Mutating a minibinder against a bacterial ArsR family regulator

The target is a bacterial ArsR family transcriptional regulator.

Target sequence: MRFDELIHQPTRLRIMAYLRGLGTEAQVEFGTLQKALELTEGNLSRHLSKLEEAGYVAIEKGYSGKRPRTWIRLTGTGADAFDRHLAALEALAQQARSQRAPTENRSREETHEDR

Starting minibinder sequence: MSLEEKLAIAEVAALRRARRALARNPGGNPKDYIKAFNKAFKPVDKLWDRYERYEERRRRRRRRRRRRRRR

A model of the two together, with the target as the first chain:
């Protein structure tokens, strides 16, 4: 089970999770993402640069009139990396729950699993 | 249970709640998704703060050990 070091950072996990929910065909404007995650402009910019360097996001720059606009999209590579990281989180969470369970005969209890 | 394990459990739960909230809004209104996402992650904010502080302390200790070795 291997965590992705870029995604395992709490702020970058939130960025990737938000973008993954939008999908790879959608993009979000920088200010919208900043507000959604409640991050400072500098903090968000730094984390997005790291994700772009890894190829997980695409950053597109343009203008709306005279106002500069920046758009962020999850790449296919980033979507795959996030899905693998989520699977690792799920495996760790499942393992942690199993370690807390007391040892006992569990075969009888499984007869009620369809309830 | 370690801090990493507690965080993983909380993060998985938050992600599942966010996905359920998105599924109830067909058409994908960005405003509604933002609200649901923030609500889903609110319970993990404290754990994330603790994790960041823990990791920063570890990085500072590693840097101090490296400087001592260079003497």
């Amino acid at each position: 089970m291997r965590f992705d070091e870029l995604i395992h950072q709490p702020t970058r996990l939130r960025i990737m999770a938000y973008l993954r929910g939008l999908g790879t065909e959608a993009q979000v404007e920088f200010g919208t993402l900043q507000k959604a995650l409640e991050l400072t402009e500098g903090n968000l910019s730094r984390h997005l640069s790291k994700l772009e360097e890894a190829g997980y996001v695409a950053i597109e720059k343009g203008y709306s009139g005279k106002r500069p606009r920046t758009w962020i999209r999850l790449t296919g590579t980033g979507a795959d990396a996030f899905d693998r990281h989520l699977a690792a989180l799920e495996a760790l969470a499942q393992q942690a729950r199993s370690q807390r369970a007391p040892t006992e005969n569990r075969s009888r209890e499984e007869t009620h699993e369809d309830r | 249970m370690s801090l990493e394990e507690k965080l993983a459990i909380a993060e998985v739960a938050a992600l599942r709640r966010a996905r359920r909230a998105l599924a109830r809004n067909p058409g994908g209104n960005p405003k509604d998704y933002i609200k649901a996402f923030n609500k889903a992650f609110k319970p993990v904010d404290k754990l994330w703060d603790r994790y960041e502080r823990y990791e920063e302390r570890r990085r500072r200790r590693r840097r101090r050990r490296r400087r001592r070795r260079r003497r």

All structures here, and the effect of every sequence change, are inferred from computer predictions rather than measured.

The first candidate changes the binder's glutamate 4 to glutamine, isoleucine 9 to phenylalanine and asparagine 38 to aspartate, and is predicted to impair binding. In the starting design, which remains the template for further mutations, Ile9 rests against target Ala93 and Arg97. A bulky ring may fit poorly there, but the candidate has no reliable placement on the target to confirm this.

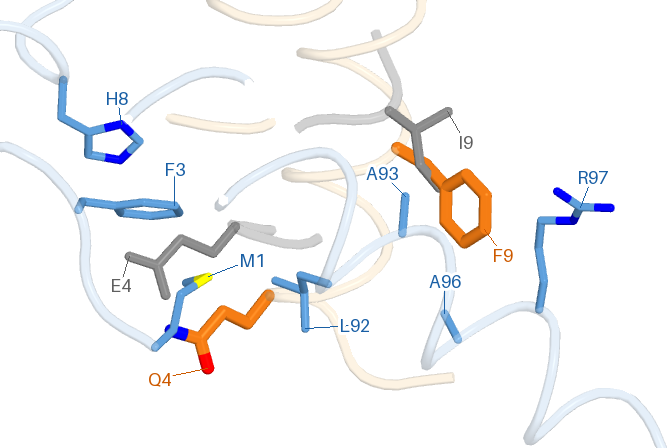
Isoleucine 9 to phenylalanine and glutamate 4 to glutamine near target Phe3, Leu92 and Ala93, with old side chains gray, new ones orange and target residues blue. The close-ups each come from a single predicted structure, whose polar contacts are dashed; the text follows the consensus of the predictions, so the two can differ.

Glutamate 4 to arginine, leucine 22 to serine, isoleucine 34 to methionine and phenylalanine 41 to tyrosine are together predicted to be neutral. Arg4 adds hydrogen bonds to target His8, while the short Ser22 loses touch with target Gly21. Met34 and Tyr41 keep their predecessors' partners. Gains and losses may cancel, and the template stays.

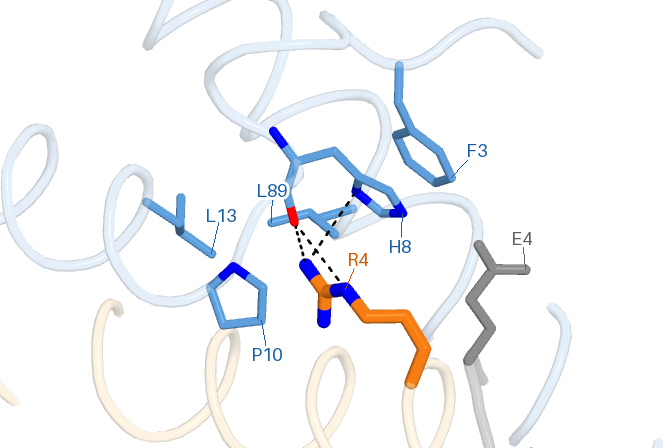
Glutamate 4 to arginine, with target Phe3, His8 and Pro10.

Combining glutamate 4 to histidine, glutamate 11 to tryptophan, phenylalanine 41 to glutamate and tyrosine 51 to serine is predicted to be severely damaging. The binding position becomes uncertain. Tryptophan may crowd the space Glu11 occupies against target Leu13 and Leu89, and glutamate removes the ring lying against target Arg14, but the causes cannot be separated.

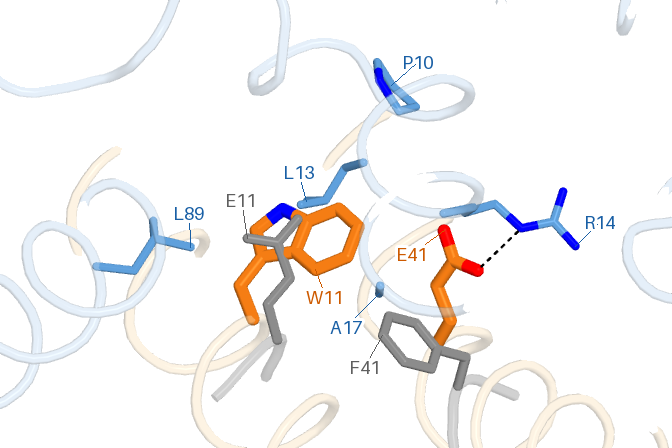
Glutamate 11 to tryptophan and phenylalanine 41 to glutamate, with target Leu13, Arg14 and Leu89.

On its own, tyrosine 51 to methionine is predicted to be tolerated, without improving on the template. Tyr51 forms a hydrogen bond with target His8, whereas methionine has no lasting partner. That bond therefore seems dispensable.

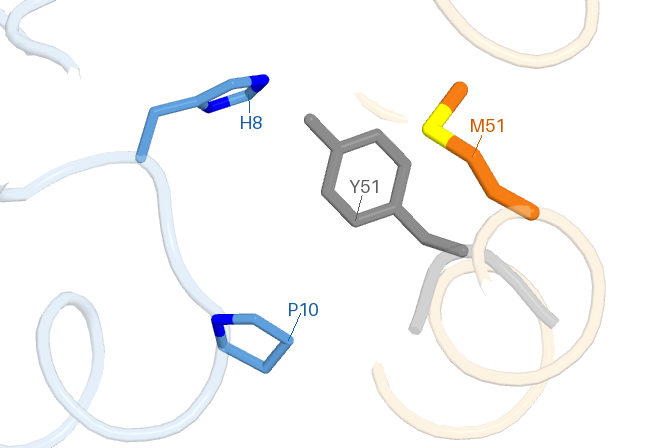
Tyrosine 51 to methionine, with target His8 and Pro10.

A candidate with arginine 16 to isoleucine, asparagine 38 to glutamate, phenylalanine 41 to tryptophan and glutamate 52 to glycine is computed to be unfavorable. No dependable complex emerges. Isoleucine cannot reproduce the salt bridge from Arg16 to target Glu90, and glycine tends to weaken helices, though the other mutations could also be responsible.

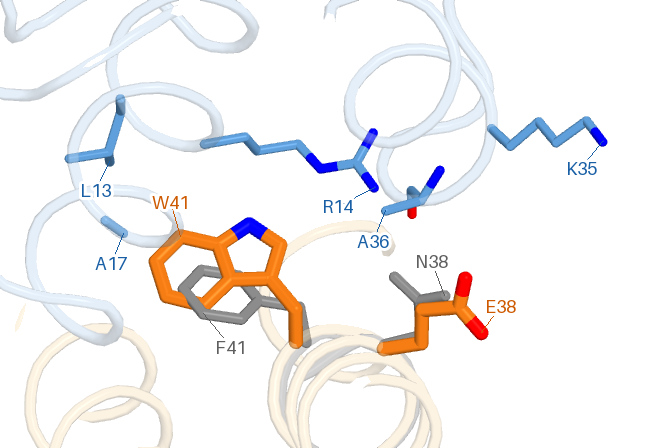
Phenylalanine 41 to tryptophan and asparagine 38 to glutamate, with target Arg14 and Ala36.

Shortening isoleucine 9 to valine is predicted to be neutral. Valine gives up the contact with target Arg97 but still meets target Ala93, so a small hydrophobic side chain appears sufficient. The template keeps isoleucine.

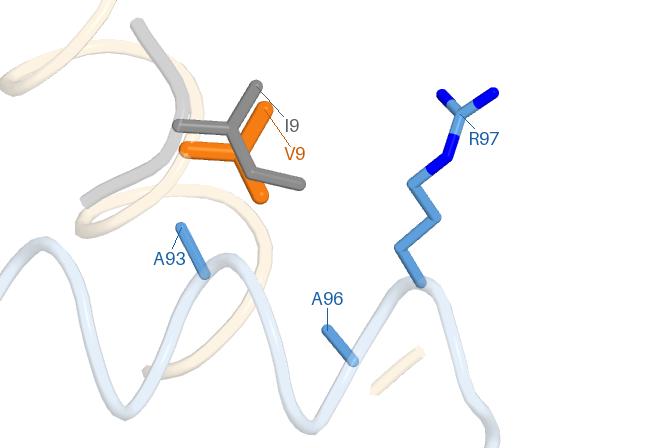
Isoleucine 9 to valine, with target Ala93, Ala96 and Arg97.

Alanine 8 to leucine, isoleucine 9 to proline, phenylalanine 37 to leucine and aspartate 45 to phenylalanine are jointly predicted to be deleterious. The binder's placement is unresolved. Proline may disrupt its first helix, and leucine may not replace the broad contact of Phe37 with target Arg14, Ala17 and Tyr18.

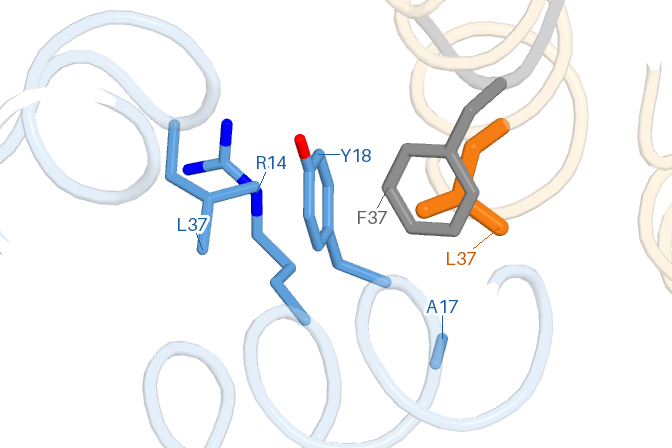
Phenylalanine 37 to leucine, with target Arg14, Ala17 and Tyr18.

The set of glutamate 4 to arginine, isoleucine 34 to leucine and asparagine 38 to aspartate is predicted to be tolerated. Arg4 leans on target Phe3, and Leu34 stays against target Tyr18 and Ala36. Asp38 trades a hydrogen bond to the backbone of target Ala36 for a salt bridge with target Arg14. An extra charge pair need not bring a net gain, and the template is unchanged.

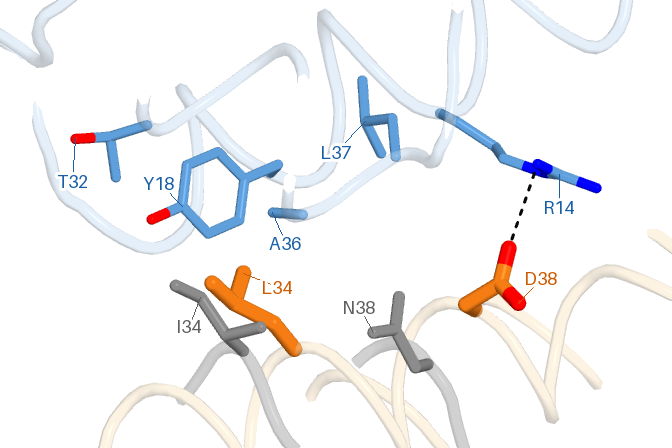
Isoleucine 34 to leucine and asparagine 38 to aspartate, with target Arg14, Tyr18 and Ala36.

Mutating arginine 19 to valine, phenylalanine 37 to glutamine, asparagine 38 to tryptophan and tryptophan 48 to leucine is predicted to impair binding. The candidate has no well-defined position on the target. It removes two aromatic contacts at once, including that of Trp48 with target Pro10, Leu13 and Arg14, which plausibly leaves too little hydrophobic surface engaged.

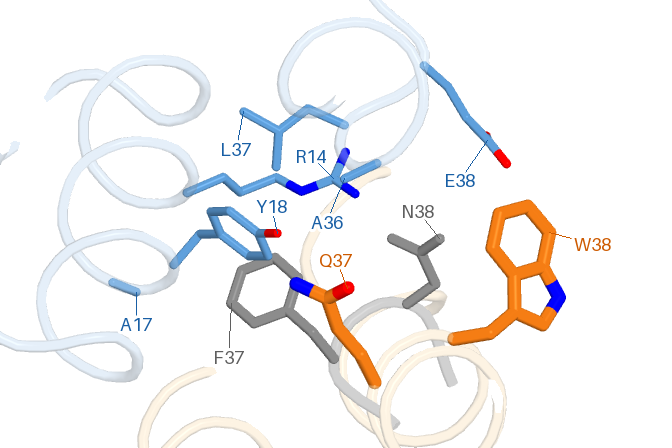
Phenylalanine 37 to glutamine and asparagine 38 to tryptophan, laid onto the template's pose, with target Arg14, Tyr18 and Ala36.

Tyrosine 33 to tryptophan is computed to be neutral and is not carried forward. The new ring still covers target Tyr18 and Gly21, but loses the contact with target Leu22 and the hydrogen bonds to the backbone of target Ala17 and Tyr18. Ring packing may matter more here than the hydroxyl.

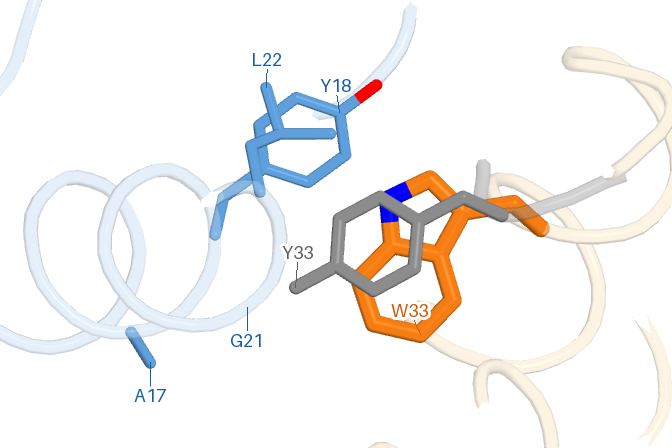
Tyrosine 33 to tryptophan, with target Ala17, Tyr18, Gly21 and Leu22.

For arginine 19 to glutamine, the predicted effect is negligible. Arg19 only grazes target Leu86, and glutamine makes no consistent contact, as befits a position at the edge of the interface. The template stands.

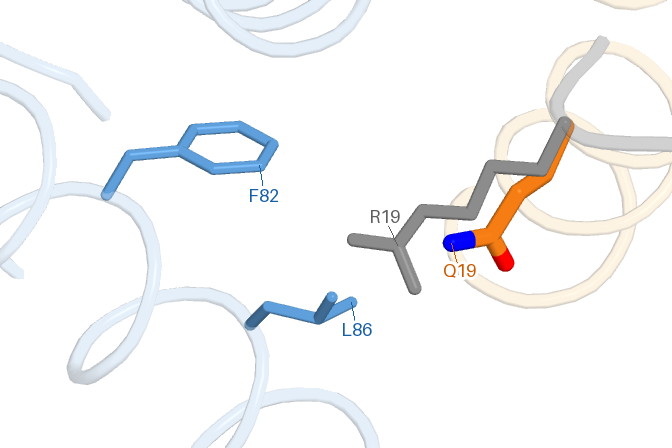
Arginine 19 to glutamine, with target Phe82 and Leu86.

Together, glutamate 11 to asparagine, tyrosine 33 to leucine and phenylalanine 37 to tryptophan are predicted to be damaging. The modelled complex is too uncertain to show new contacts. Asparagine may be too short for target Leu13 and Leu89, and both of the binder's rings against target Tyr18 are replaced.

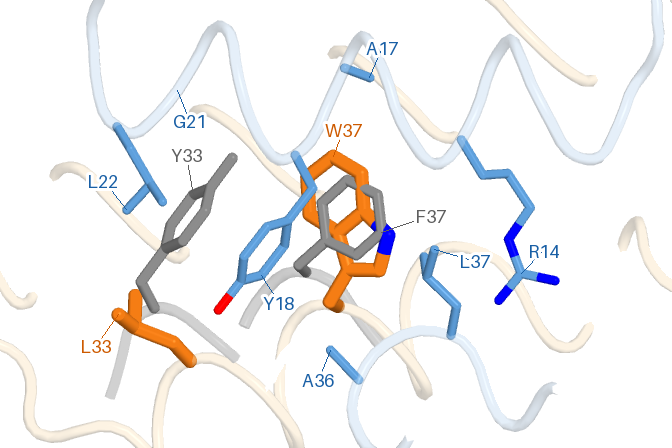
Phenylalanine 37 to tryptophan and tyrosine 33 to leucine, with target Ala17, Tyr18 and Gly21.

A candidate carrying glutamate 5 to glutamine, valine 12 to leucine, alanine 23 to arginine and isoleucine 34 to arginine is predicted to be beneficial, and becomes the template. Gln5 keeps its contacts with target Leu92 and Ala96 and adds a hydrogen bond to target Gln99. Arg34 exchanges packing against target Tyr18 and Ala36 for a salt bridge with target Glu38. Leu12 meets target Leu89 and Glu90 as valine did, and position 23 still has no stable partner.

The binder also shifts, bringing its Leu7 and Glu11 to target His8 and its Ala8 to target Leu89. The new polar links and the altered fit could both contribute, so no single mutation can take the credit.

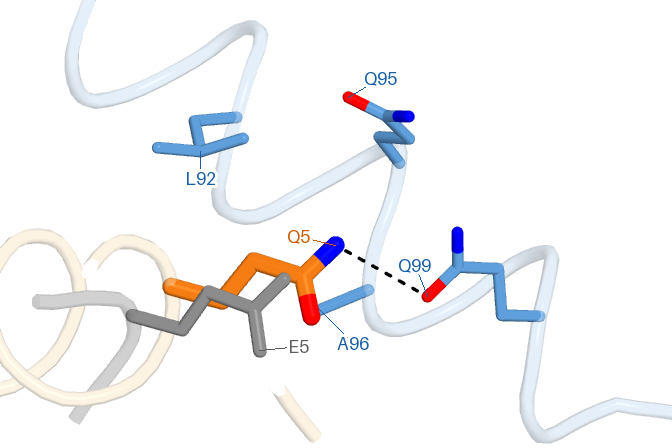
Glutamate 5 to glutamine, with target Leu92, Ala96 and Gln99.

On this template, glutamate 11 to glutamine, leucine 22 to glutamine and tyrosine 33 to phenylalanine are predicted to improve binding greatly, and all three are kept. Gln11 remains against target Leu13 and Leu89. Where glutamate bonded to target His8, glutamine forms hydrogen bonds with that residue's backbone and with target His85. A neutral amide may suit this partly hydrophobic spot because it is less costly to bury than a charge and can both donate and accept hydrogen bonds.

Gln22 replaces packing on target Tyr18 and Gly21 with a hydrogen bond to the Tyr18 backbone, while Phe33 retains contact with Tyr18 but leaves target Ala36. Nearby, the binder's Asn38 bonds to the Ala36 backbone again. The predicted gain belongs to the three mutations as a group.

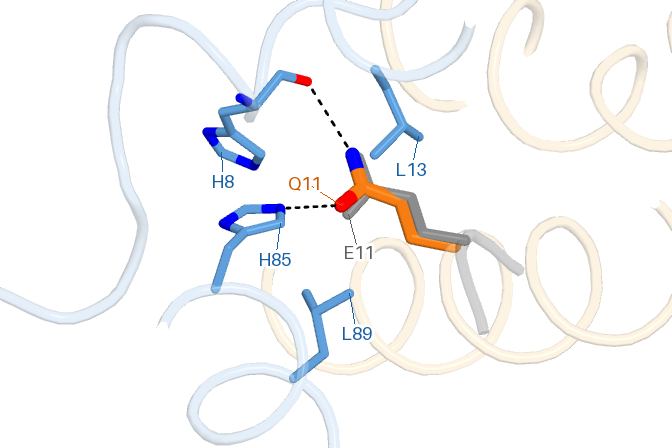
Glutamate 11 to glutamine, with target His8, Leu13, His85 and Leu89.

The single mutation leucine 7 to phenylalanine is predicted to be advantageous and joins the template. Leucine touches only target His8, whereas the larger, flat ring reaches target Phe3 as well. This added aromatic packing probably explains the gain, which comes even though the binder's Gln11 loses its bond to the His8 backbone.

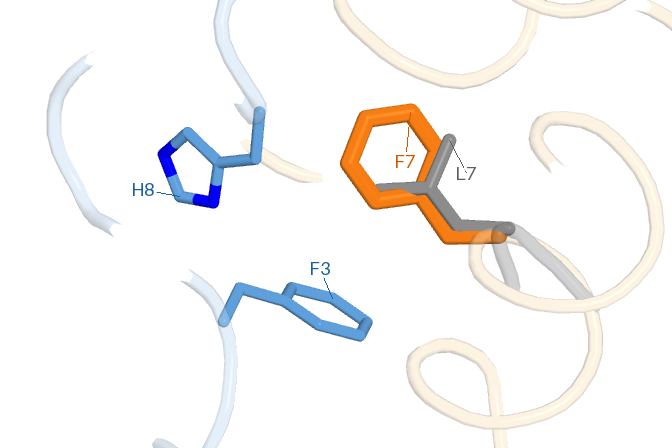
Leucine 7 to phenylalanine, with target Phe3 and His8.

Isoleucine 9 to valine, glutamine 11 to methionine and asparagine 38 to leucine are computed to be strongly unfavorable in combination. Val9 still meets target Ala93. Met11 keeps target Leu13 but loses Leu89 and the hydrogen bond to His85. Leu38 rests against target Glu38 and cannot make the hydrogen bonds that asparagine formed with target Arg14 and the Ala36 backbone. Since valine was tolerated on the starting design, the two lost amides are the likelier cause.

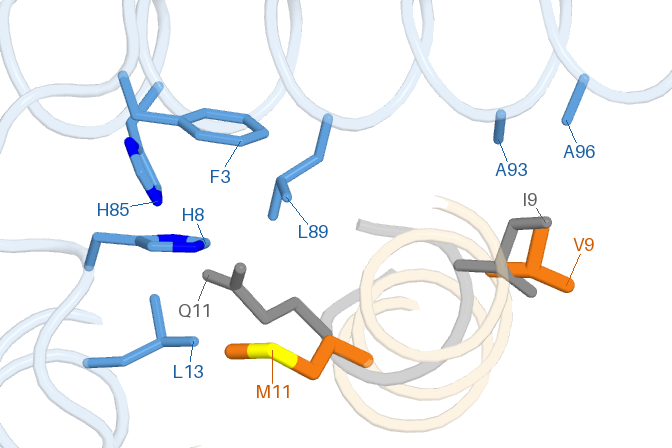
Glutamine 11 to methionine and isoleucine 9 to valine, with target Leu13, His85, Leu89 and Ala93.

Arginine 66 to glycine is predicted to be neutral. Neither residue engages the target from this position in the binder's arginine-rich end, and the template retains arginine.

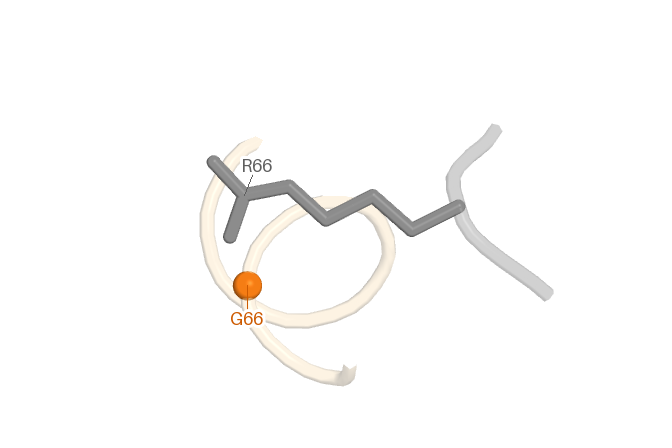
Arginine 66 to glycine, with the old binder laid onto the new pose and no target residue close enough to draw.

Changing isoleucine 9 to leucine, phenylalanine 33 to methionine and valine 44 to isoleucine is predicted to be highly deleterious. Leu9 and Ile44 preserve the contacts with target Ala93 and Pro10, respectively. Met33, however, no longer holds target Tyr18, and the binder's Asn38 slips away from target Ala36 and Leu37. The missing ring is the leading suspect, although it is not tested alone.

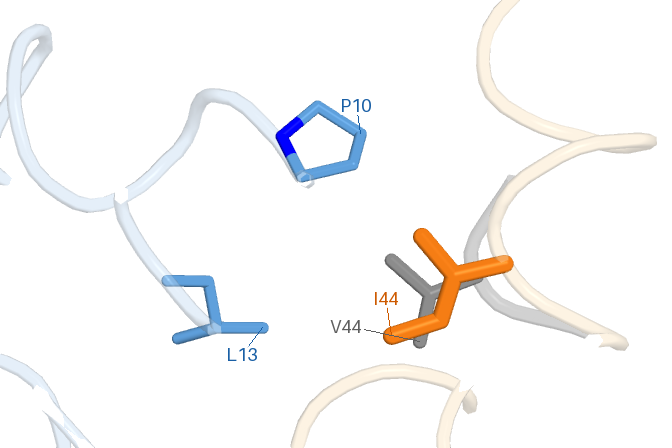
Valine 44 to isoleucine, with target Pro10 and Leu13.

Replacing tryptophan 48 with tyrosine is predicted to be tolerated, with no clear gain. Both rings lie against target His8, Gln9 and Pro10, suggesting that either can cover this patch. The template keeps tryptophan.

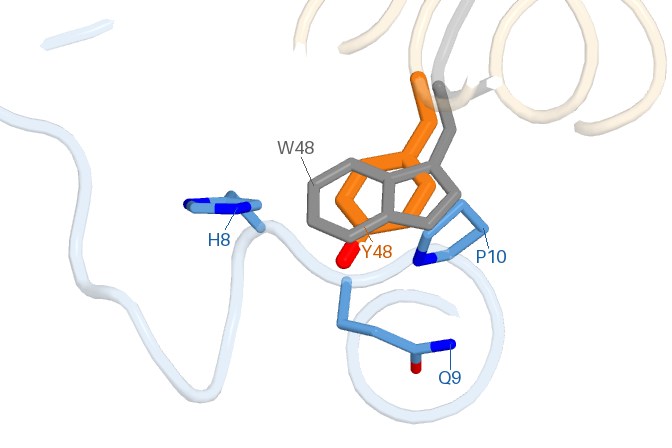
Tryptophan 48 to tyrosine, with target His8, Gln9 and Pro10.

The best design overall is the template that gained phenylalanine at position 7. It carries Gln5, Phe7, Gln11, Leu12, Gln22, Arg23, Phe33 and Arg34, has a confidently modelled interface, and is predicted to bind far better than the starting design.

Final sequence: MSLEQKFAIAQLAALRRARRAQRRNPGGNPKDFRKAFNKAFKPVDKLWDRYERYEERRRRRRRRRRRRRRR

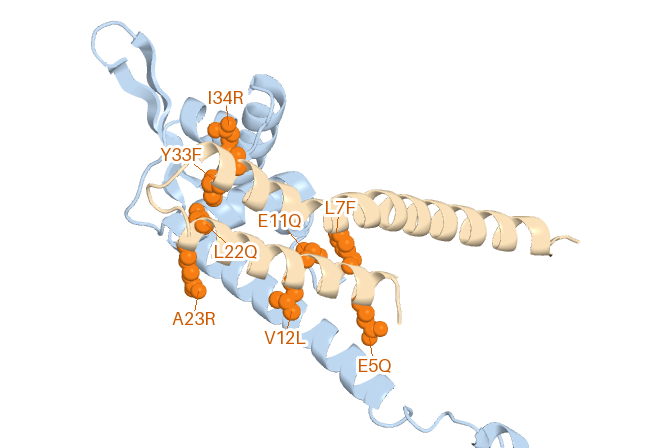
The final complex, with the target pale blue, the binder pale orange and side chains that differ from the start as orange spheres.

For this target, the predictions favor two helices that combine aromatic packing with well-placed amides. On the binder's first helix, they favor phenylalanine at 7 against target Phe3 and His8, and glutamine at 11, lying against target Leu13 and Leu89 while bonding to His85. Aliphatic residues at 8, 9, 12 and 15 line the target helix from Phe82 to Ala93, and glutamines at 5 and 22 reach target Gln99 and the Tyr18 backbone.

On the second helix, the predictions favor rings at 33 and 37 against target Tyr18, at 41 against target Leu13 and Arg14, and at 48 against target Pro10. Arg34 pairs with target Glu38, and the binder's Asn38 links target Arg14 and Ala36. Of the retained mutations, only Phe7 is supported in isolation.

The predictions argue against removing these rings, putting hydrophobic residues at 11 and 38, or placing proline in a helix, though this evidence comes from combined mutations. The changes tried at binder positions 19, 51 and 66 alone offer no predicted benefit.